Substitutions in a minibinder against a GTA-gp10 family protein

The target is a GTA-gp10 family protein from the Rhizobium/Agrobacterium group.

Target sequence: MANPHRGHVPLQAGDREYRISYGINSLCELEEAFGKSIQKIIDEDISDGKDIRMSSVRKIVWAGLIDQDSDMTLKDAGDIADLAGIPACMAAIGKAFALAFPEAKGGRNPRKPRE

Starting binder sequence: SMEDIAEELLREFEEGVERGAEIEDLEEIFERIVKKYGVDRYEVEREEYRGKIYYVFKAAPEEGDVILIVVDPETMKPRLFQLRMAPFAALLKQ

Modelled complex:
């Protein structure tokens, strides 16, 4: 009934399909894993797309996998990312982030005078 | 700019908390500031993680920009995240 997670995205790795999603805790986990702010992670490790490193992909995928399964280890997430391949991982990451942090809801008429 | 709005929001949240603000007061502060800057798209959501509720104050001052201020109601310490979503938007436009 209640779904505490926002939308999730499938990530196919070998014969298994995993789910990734991001939430506020994911941002905290990413900042700790990279040692820098989420904005810097986006700007430095993602934004070019052409310099994306597998070590960065593994951490970002891991943060998305643990949002669905908190017992996922970084090593297992790395194996999953390796099997899925960078292009599939980046597509899933991009979609999952967009689902998690869309522009504010209420898009019909953003002016809301009532409380 | 996104940075100016985010910095003012965080400062006002911190000052409000120092004065004993509750979540409802932070919502009022949030709305005043986003309206001051003409931000039309904003919302406040609750997020549950491991049985704990967090309040997420979300503002989108321009397309592709997301400001999040996360408040744990047990500590009332606000935490700011700024996300420029352009890299993800470029991937999604394929």
């Amino acid at each position: 009934m209640a779904n505490p997670h926002r939308g999730h995205v499938p990530l196919q790795a070998g014969d298994r399909e995993y789910r990734i999603s991001y939430g506020i805790n994911s941002l905290c986990e990413l900042e700790e894993a990279f040692g820098k702010s989420i904005q810097k992670i986006i700007d430095e490790d993602i934004s070019d797309g052409k310099d994306i490193r597998m070590s960065s992909v593994r951490k970002i995928v891991w943060a998305g996998l643990i949002d669905q399964d908190s017992d996922m280890t970084l090593k297992d997430a790395g194996d999953i990312a390796d099997l899925a391949g960078i292009p599939a991982c980046m597509a899933a990451i991009g979609k999952a982030f967009a689902l998690a942090f869309p522009e504010a809801k209420g898009g019909r008429n953003p002016r809301k005078p009532r409380e | 700019s996104m940075e100016d709005i985010a910095e003012e929001l965080l400062r006002e949240f911190e000052e409000g908390v120092e004065r004993g603000a509750e979540i409802e007061d932070l919502e009022e502060i949030f709305e005043r500031i986003v309206k001051k800057y003409g931000v039309d798209r904003y919302e406040v959501e609750r997020e549950e993680y491991r049985g704990k509720i967090y309040y997420v104050f979300k503002a989108a001052p321009e397309e592709g920009d997301v400001i999040l201020i996360v408040v744990d109601p047990e500590t009332m310490k606000p935490r700011l995240f700024q996300l420029r979503m352009a890299p993800f938007a470029a991937l999604l436009k394929q």

All structures and binding outcomes here are computed predictions, and none has been measured.

1. If E31→D and R84→P are made in the starting binder, binding is predicted to be better. Binder position 31, in helix 2, has no steady target contact with either side chain. On strand 4, R84 only grazes the target's Q39 and I42, whereas the compact proline ring packs against both and against D43. The binder's D65 also gains a hydrogen bond to target Q39, while its M85 leaves target F97. Closer packing is a plausible cause, though neither substitution is tested alone. Both enter the working design, the best so far, on which each new variant is built and against which it is judged.

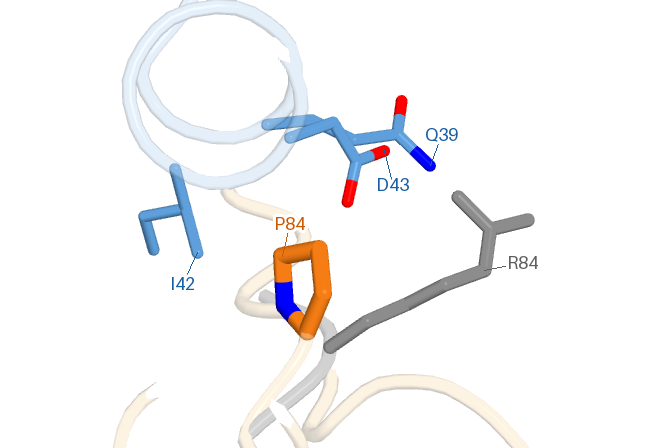
R84→P beside target Q39, I42 and D43, with the old side chain in gray, the new one in orange and the target's residues in blue. The close-ups each come from a single predicted structure, whose polar contacts are dashed; a bond that most other predictions lack is treated as absent in the text.

2. The P87→Q variant is predicted to associate with the target far less readily than the working design. In the binder's helix 3, P87 rests on target I42 and S47, but glutamine keeps only I42. Nearby, the binder's L83 loses target I42 and F97, and its P84 loses Q39. A flexible polar side chain probably supports this patch less well than a rigid ring. P87 stays.

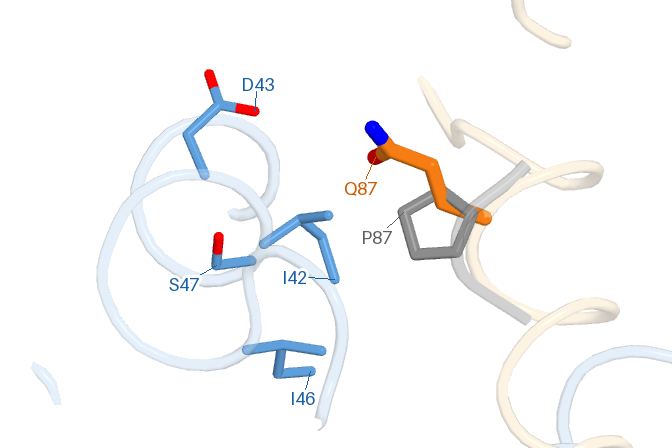
P87→Q with target I42, D43, I46 and S47.

3. F81→M leaves predicted affinity about as it is. On strand 4, the phenylalanine packs against the target's L27, E31 and I38. Methionine keeps L27 and I38 and trades E31 for C28, suggesting that hydrophobic bulk matters more here than an aromatic ring. With no clear gain, the working design keeps F81.

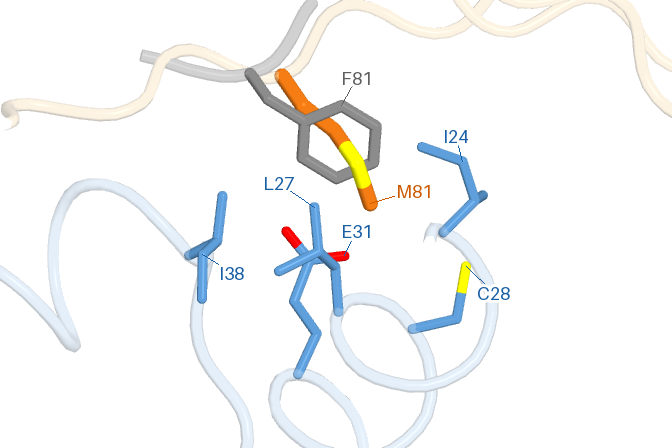
F81→M with target I24, L27, C28, E31 and I38.

4. With F88→E present, the binder's hold on the target is expected to loosen greatly. From helix 3, F88 lies against target I42, I46, G94 and F97. The glutamate variant cannot be placed reliably, so its contacts are unknown. The likely problem is that a charge is costly to bury on such a nonpolar surface. F88 is retained.

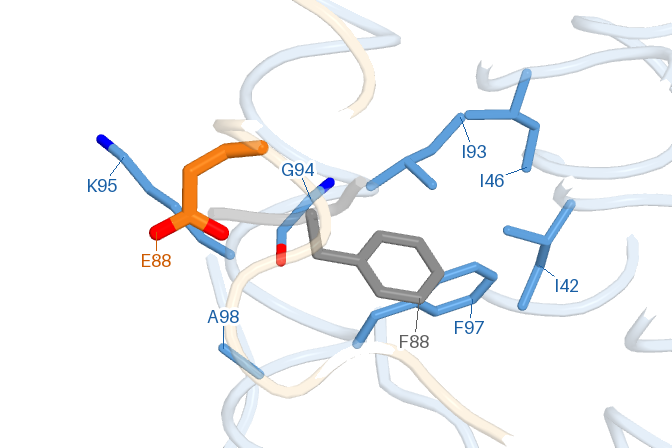
F88→E with target I42, I46, I93, G94, K95, F97 and A98.

5. If D40→E is made, binding is predicted to improve. In a binder loop, D40 hydrogen-bonds through its backbone to target N109, while the longer glutamate has no steady contact. Elsewhere, the binder's R41 meets target P102 and its M85 regains F97, but its E47 loses packing and a hydrogen bond with I24. Any benefit seems indirect, and these contacts do not clearly explain it. E40 is carried forward.

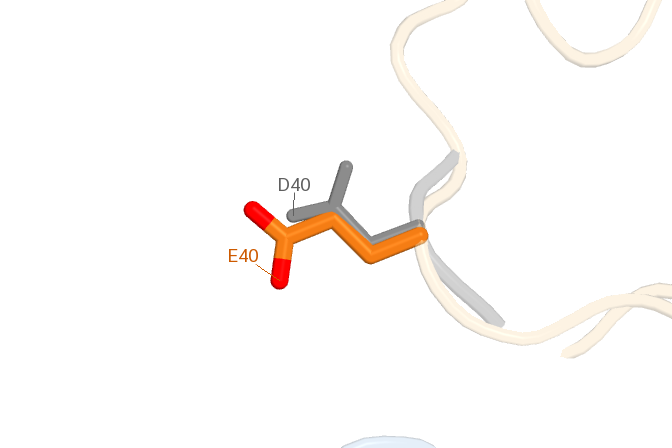
D40→E, with the old binder laid onto the new pose and no target residue close enough to draw.

6. The Q82→M variant is modelled as associating about as readily as the working design. Both side chains pack against target Q39 from strand 4, and the variant adds a hydrogen bond between the two backbones. The pose shifts, bringing gains such as a salt bridge from binder R41 to target E103, and losses such as the bond from binder D65 to Q39. These may cancel, and Q82 remains.

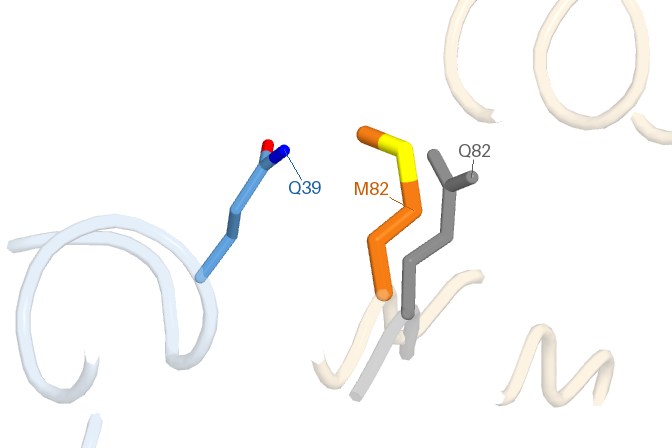
Q82→M beside target Q39.

7. Together, E63→K and Q94→E leave predicted affinity essentially unchanged. Binder loop position 63 has no steady target contact with either charge. At the binder's C-terminus, Q94 hydrogen-bonds to the backbone of target D48, and glutamate gives up this bond. It may be too exposed to contribute much. Neither substitution is kept.

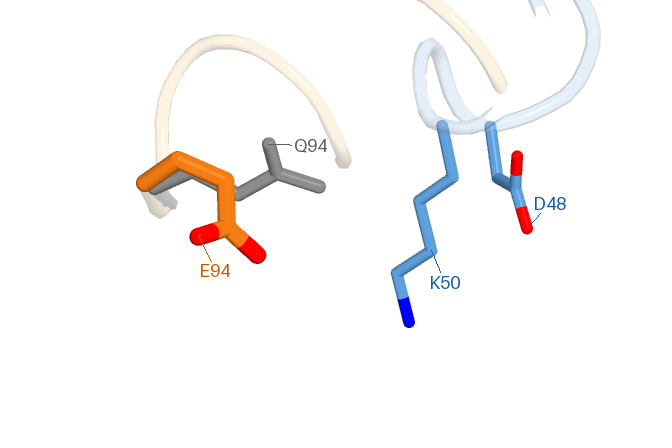
Q94→E near target D48 and K50.

8. Provided D65→Y and L92→A are present, the binder's hold is expected to tighten. On strand 3, tyrosine hydrogen-bonds to target Q39 as aspartate did. In helix 3, alanine packs on target G94 and K95 as leucine did. The pose shifts, however: binder E43 and K58 reach target A104, and K58 bonds to the backbone of P102, while binder R41, V56 and L83 lose P102, I24 and F97, respectively. The new seating may explain the gain, but neither substitution can be credited alone. Both join the working design.

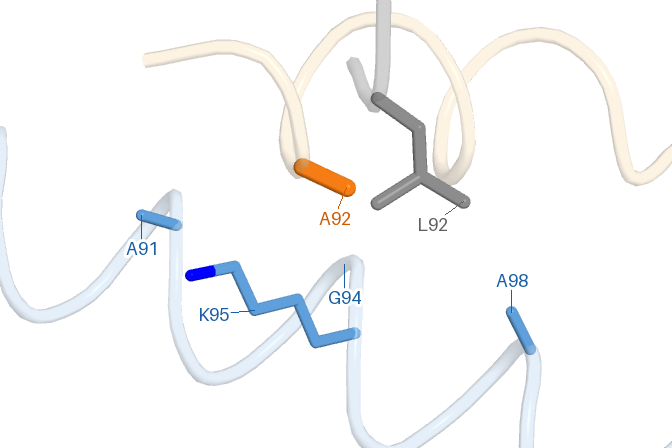
L92→A with target A91, G94, K95 and A98.

9. If R79→E is made, binding is predicted to be poorer. On strand 4, R79 packs on target C28 and forms a salt bridge with target E31. Glutamate scarcely reaches C28 and replaces the favorable pairing with a like charge, which probably accounts for the decline. The binder's V56 regains target I24, but its L83 loses I42. R79 stays.

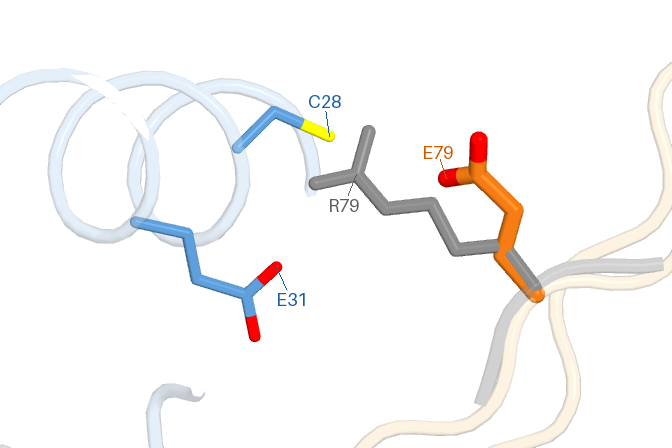
R79→E near target C28 and E31.

10. The variant with M85→Y and Q94→I is predicted to associate far less readily. In helix 3, M85 spans the target's F97 and F101, whereas tyrosine touches only F101. Isoleucine at the binder's terminus packs on target G49 and M90, where glutamine only brushed M90 and A91. The pose shifts, adding nonpolar contacts with target I24 and F101 but breaking the hydrogen bonds from binder Y49 to N25 and from binder K58 to P102. Tyrosine may be too rigid for methionine's place, although the pair cannot be separated. Both are dropped.

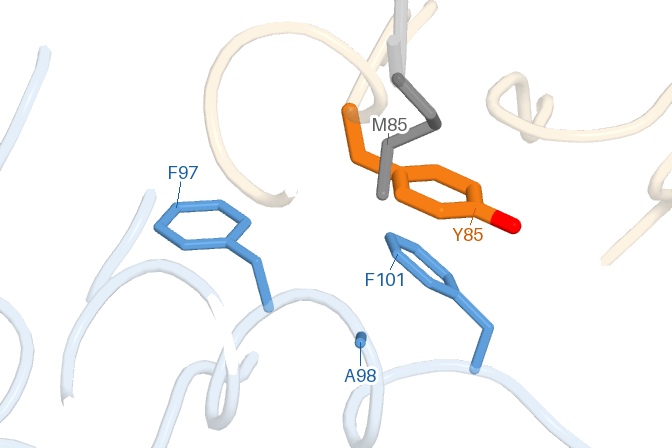
M85→Y with target F97, A98 and F101.

11. Combining R41→H and Y65→S weakens predicted affinity. On strand 1, R41 forms a salt bridge with target E103 and packs on A104. The shorter, mostly neutral histidine keeps only A104. On strand 3, serine lacks the hydrogen bond that tyrosine makes to target Q39. Both changes remove a polar link, apparently by shortening the reach, so either or both could be responsible. R41 and Y65 remain.

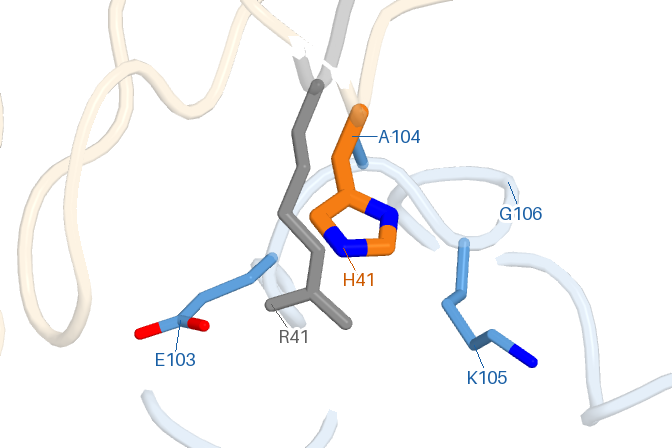
R41→H with target E103, A104, K105 and G106.

12. With E47→P and F88→R present, the binder's hold is expected to loosen sharply. Binder E47, on strand 1, only skims target I24 and R114, while F88 sits among target I42, I46, I93, G94 and F97. The variant yields no dependable pose. As with glutamate earlier, a charge at binder position 88 probably suits this nonpolar patch badly, but proline could also disrupt the strand by removing a backbone hydrogen-bond donor. Neither is adopted.

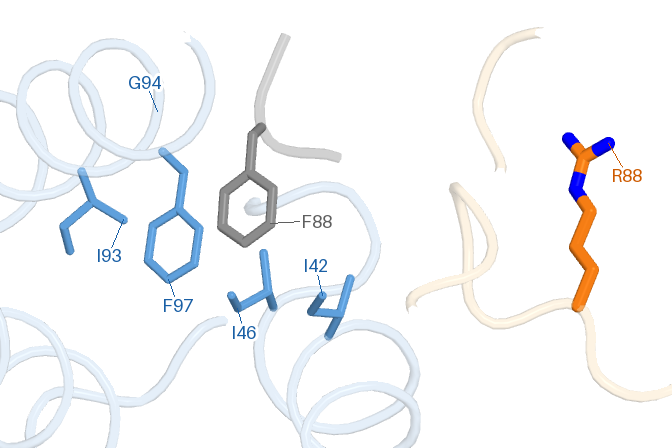
F88→R, with the variant laid onto the earlier design's pose, among target I42, I46, I93, G94 and F97.

13. If Y49→E and R79→H are made, predicted binding is comparable. On strand 1, Y49 packs on and hydrogen-bonds to target N25. Glutamate instead forms a salt bridge with target R6, packs on R6, G23 and I24, and bonds to the backbone of I24 and N25, though it lies near the like-charged D67. Histidine at binder position 79 gives up arginine's contacts with target C28 and E31, and binder L83 and L91 lose some packing. Gains at one site may offset losses at the others. The working design is unchanged.

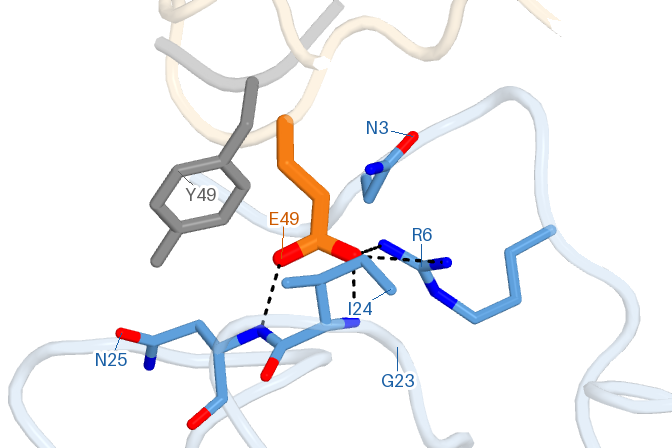
Y49→E with target N3, R6, G23, I24 and N25.

14. The variant with Y49→F and L83→V is predicted to associate less readily. Phenylalanine still packs on target N25 but has no hydroxyl for tyrosine's hydrogen bond. On strand 4, L83 contacts target L27, I38, I42 and F101, while the shorter valine only grazes the first three. Binder L91 also loses target I46. The missing bond and the thinner packing are both plausible causes, and neither substitution is kept.

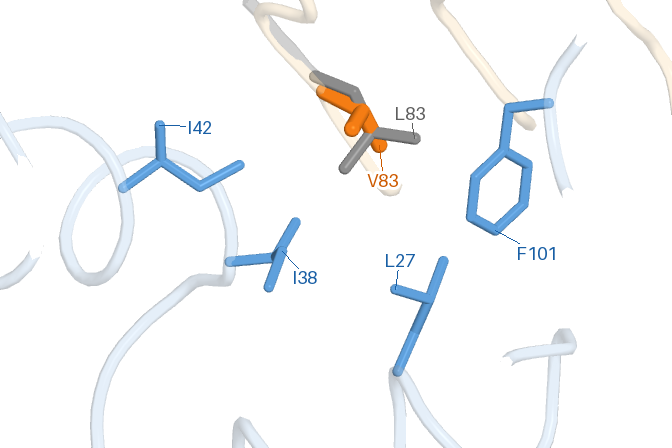
L83→V with target L27, I38, I42 and F101.

15. E24→T leaves predicted affinity much as it is. In the binder's helix 2, E24 makes only glancing contact with target R111, and threonine makes no steady contact. The position seems too peripheral for its charge to matter much. E24 stays.

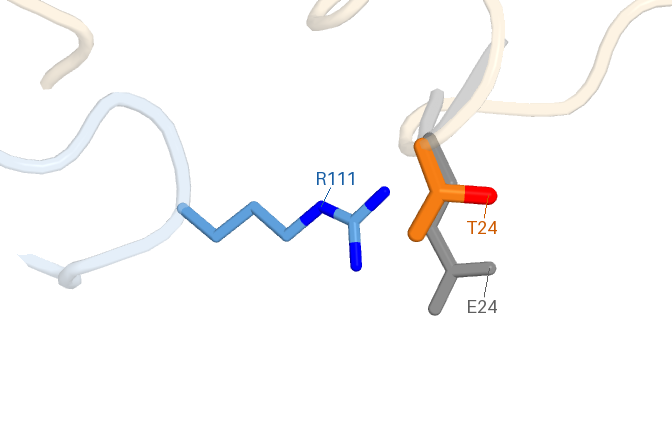
E24→T near target R111.

16. With E45→Y present, the binder's hold is expected to stay about the same. On strand 1, E45 packs against target R114 and forms a salt bridge with it, and tyrosine does neither. Binder E47 picks up target G23 and I24, while binder K58, Q82 and L83 each lose a contact. A salt bridge to the target's presumably mobile tail may be worth little, or the new contacts may compensate. E45 is retained.

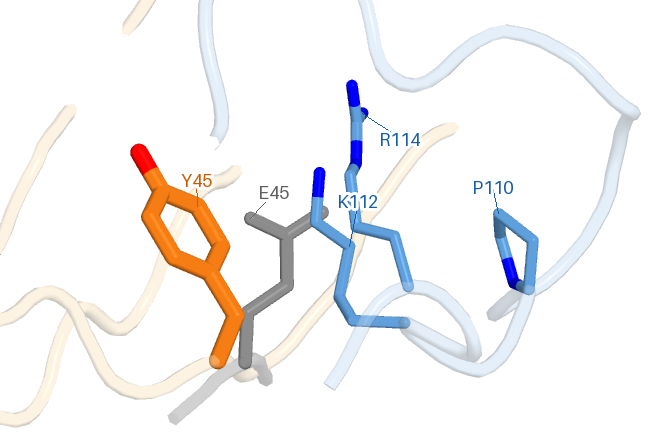
E45→Y with target P110, K112 and R114.

17. If A60→S is made, binding is predicted to be better. On strand 2, alanine lies at the edge of contact with target E103 and A104. Serine packs on E103 and hydrogen-bonds to the backbone of A104, although binder L83 loses target I42. The added hydroxyl probably helps by supplying a partner for the target's loop backbone with little extra bulk. S60 is carried forward.

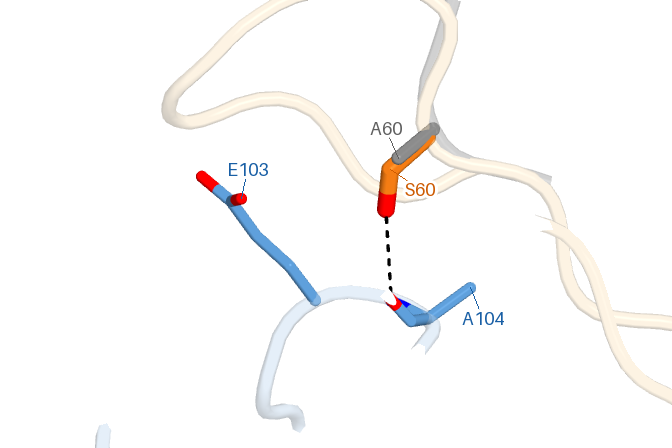
A60→S beside target E103 and A104.

The best design overall carries E31→D, D40→E, A60→S, D65→Y, R84→P and L92→A. It is predicted to bind far better than the starting binder, and its interface is modelled with confidence.

Final binder sequence: SMEDIAEELLREFEEGVERGAEIEDLEEIFDRIVKKYGVERYEVEREEYRGKIYYVFKASPEEGYVILIVVDPETMKPRLFQLPMAPFAALAKQ

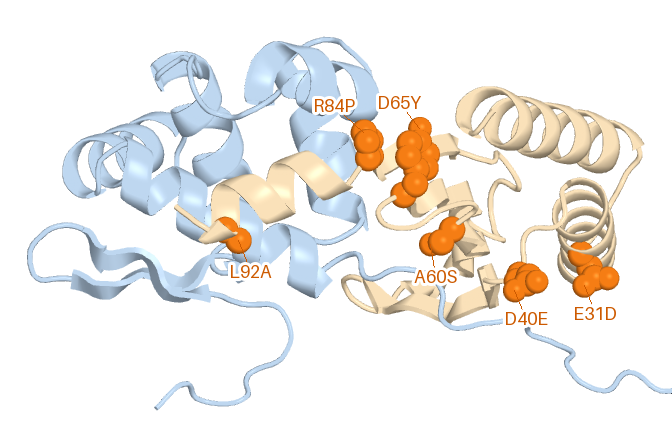
The whole final complex, with the target in pale blue, the binder in pale orange and the side chains that differ from the start as orange spheres.

Against this target, the predictions favor a nonpolar core supplied by the binder's strand 4 and helix 3. Binder position 88 suits a large hydrophobic ring against target I42, I46, I93, G94 and F97. Position 87 favors proline over glutamine, and position 81 accepts phenylalanine or methionine against target L27 and I38. The best design also has proline at 84 against target Q39 and I42, leucine at 83 against L27, I38 and F101, and methionine at 85 across F97 and F101, though these three are changed only in pairs with other substitutions.

Around that core, the predictions favor polar side chains that reach a partner. Binder S60 bonds to the backbone of target A104, and binder R79 pairs with target E31. Further support appears to come from binder R41 with target E103, Y65 with Q39, and Y49 with N25. Binder positions 24, 45 and 82 tolerate the replacements tried. The models argue against a charge at binder position 88, an acid facing target E31, and shortening side chains until they lose their packing or polar partners.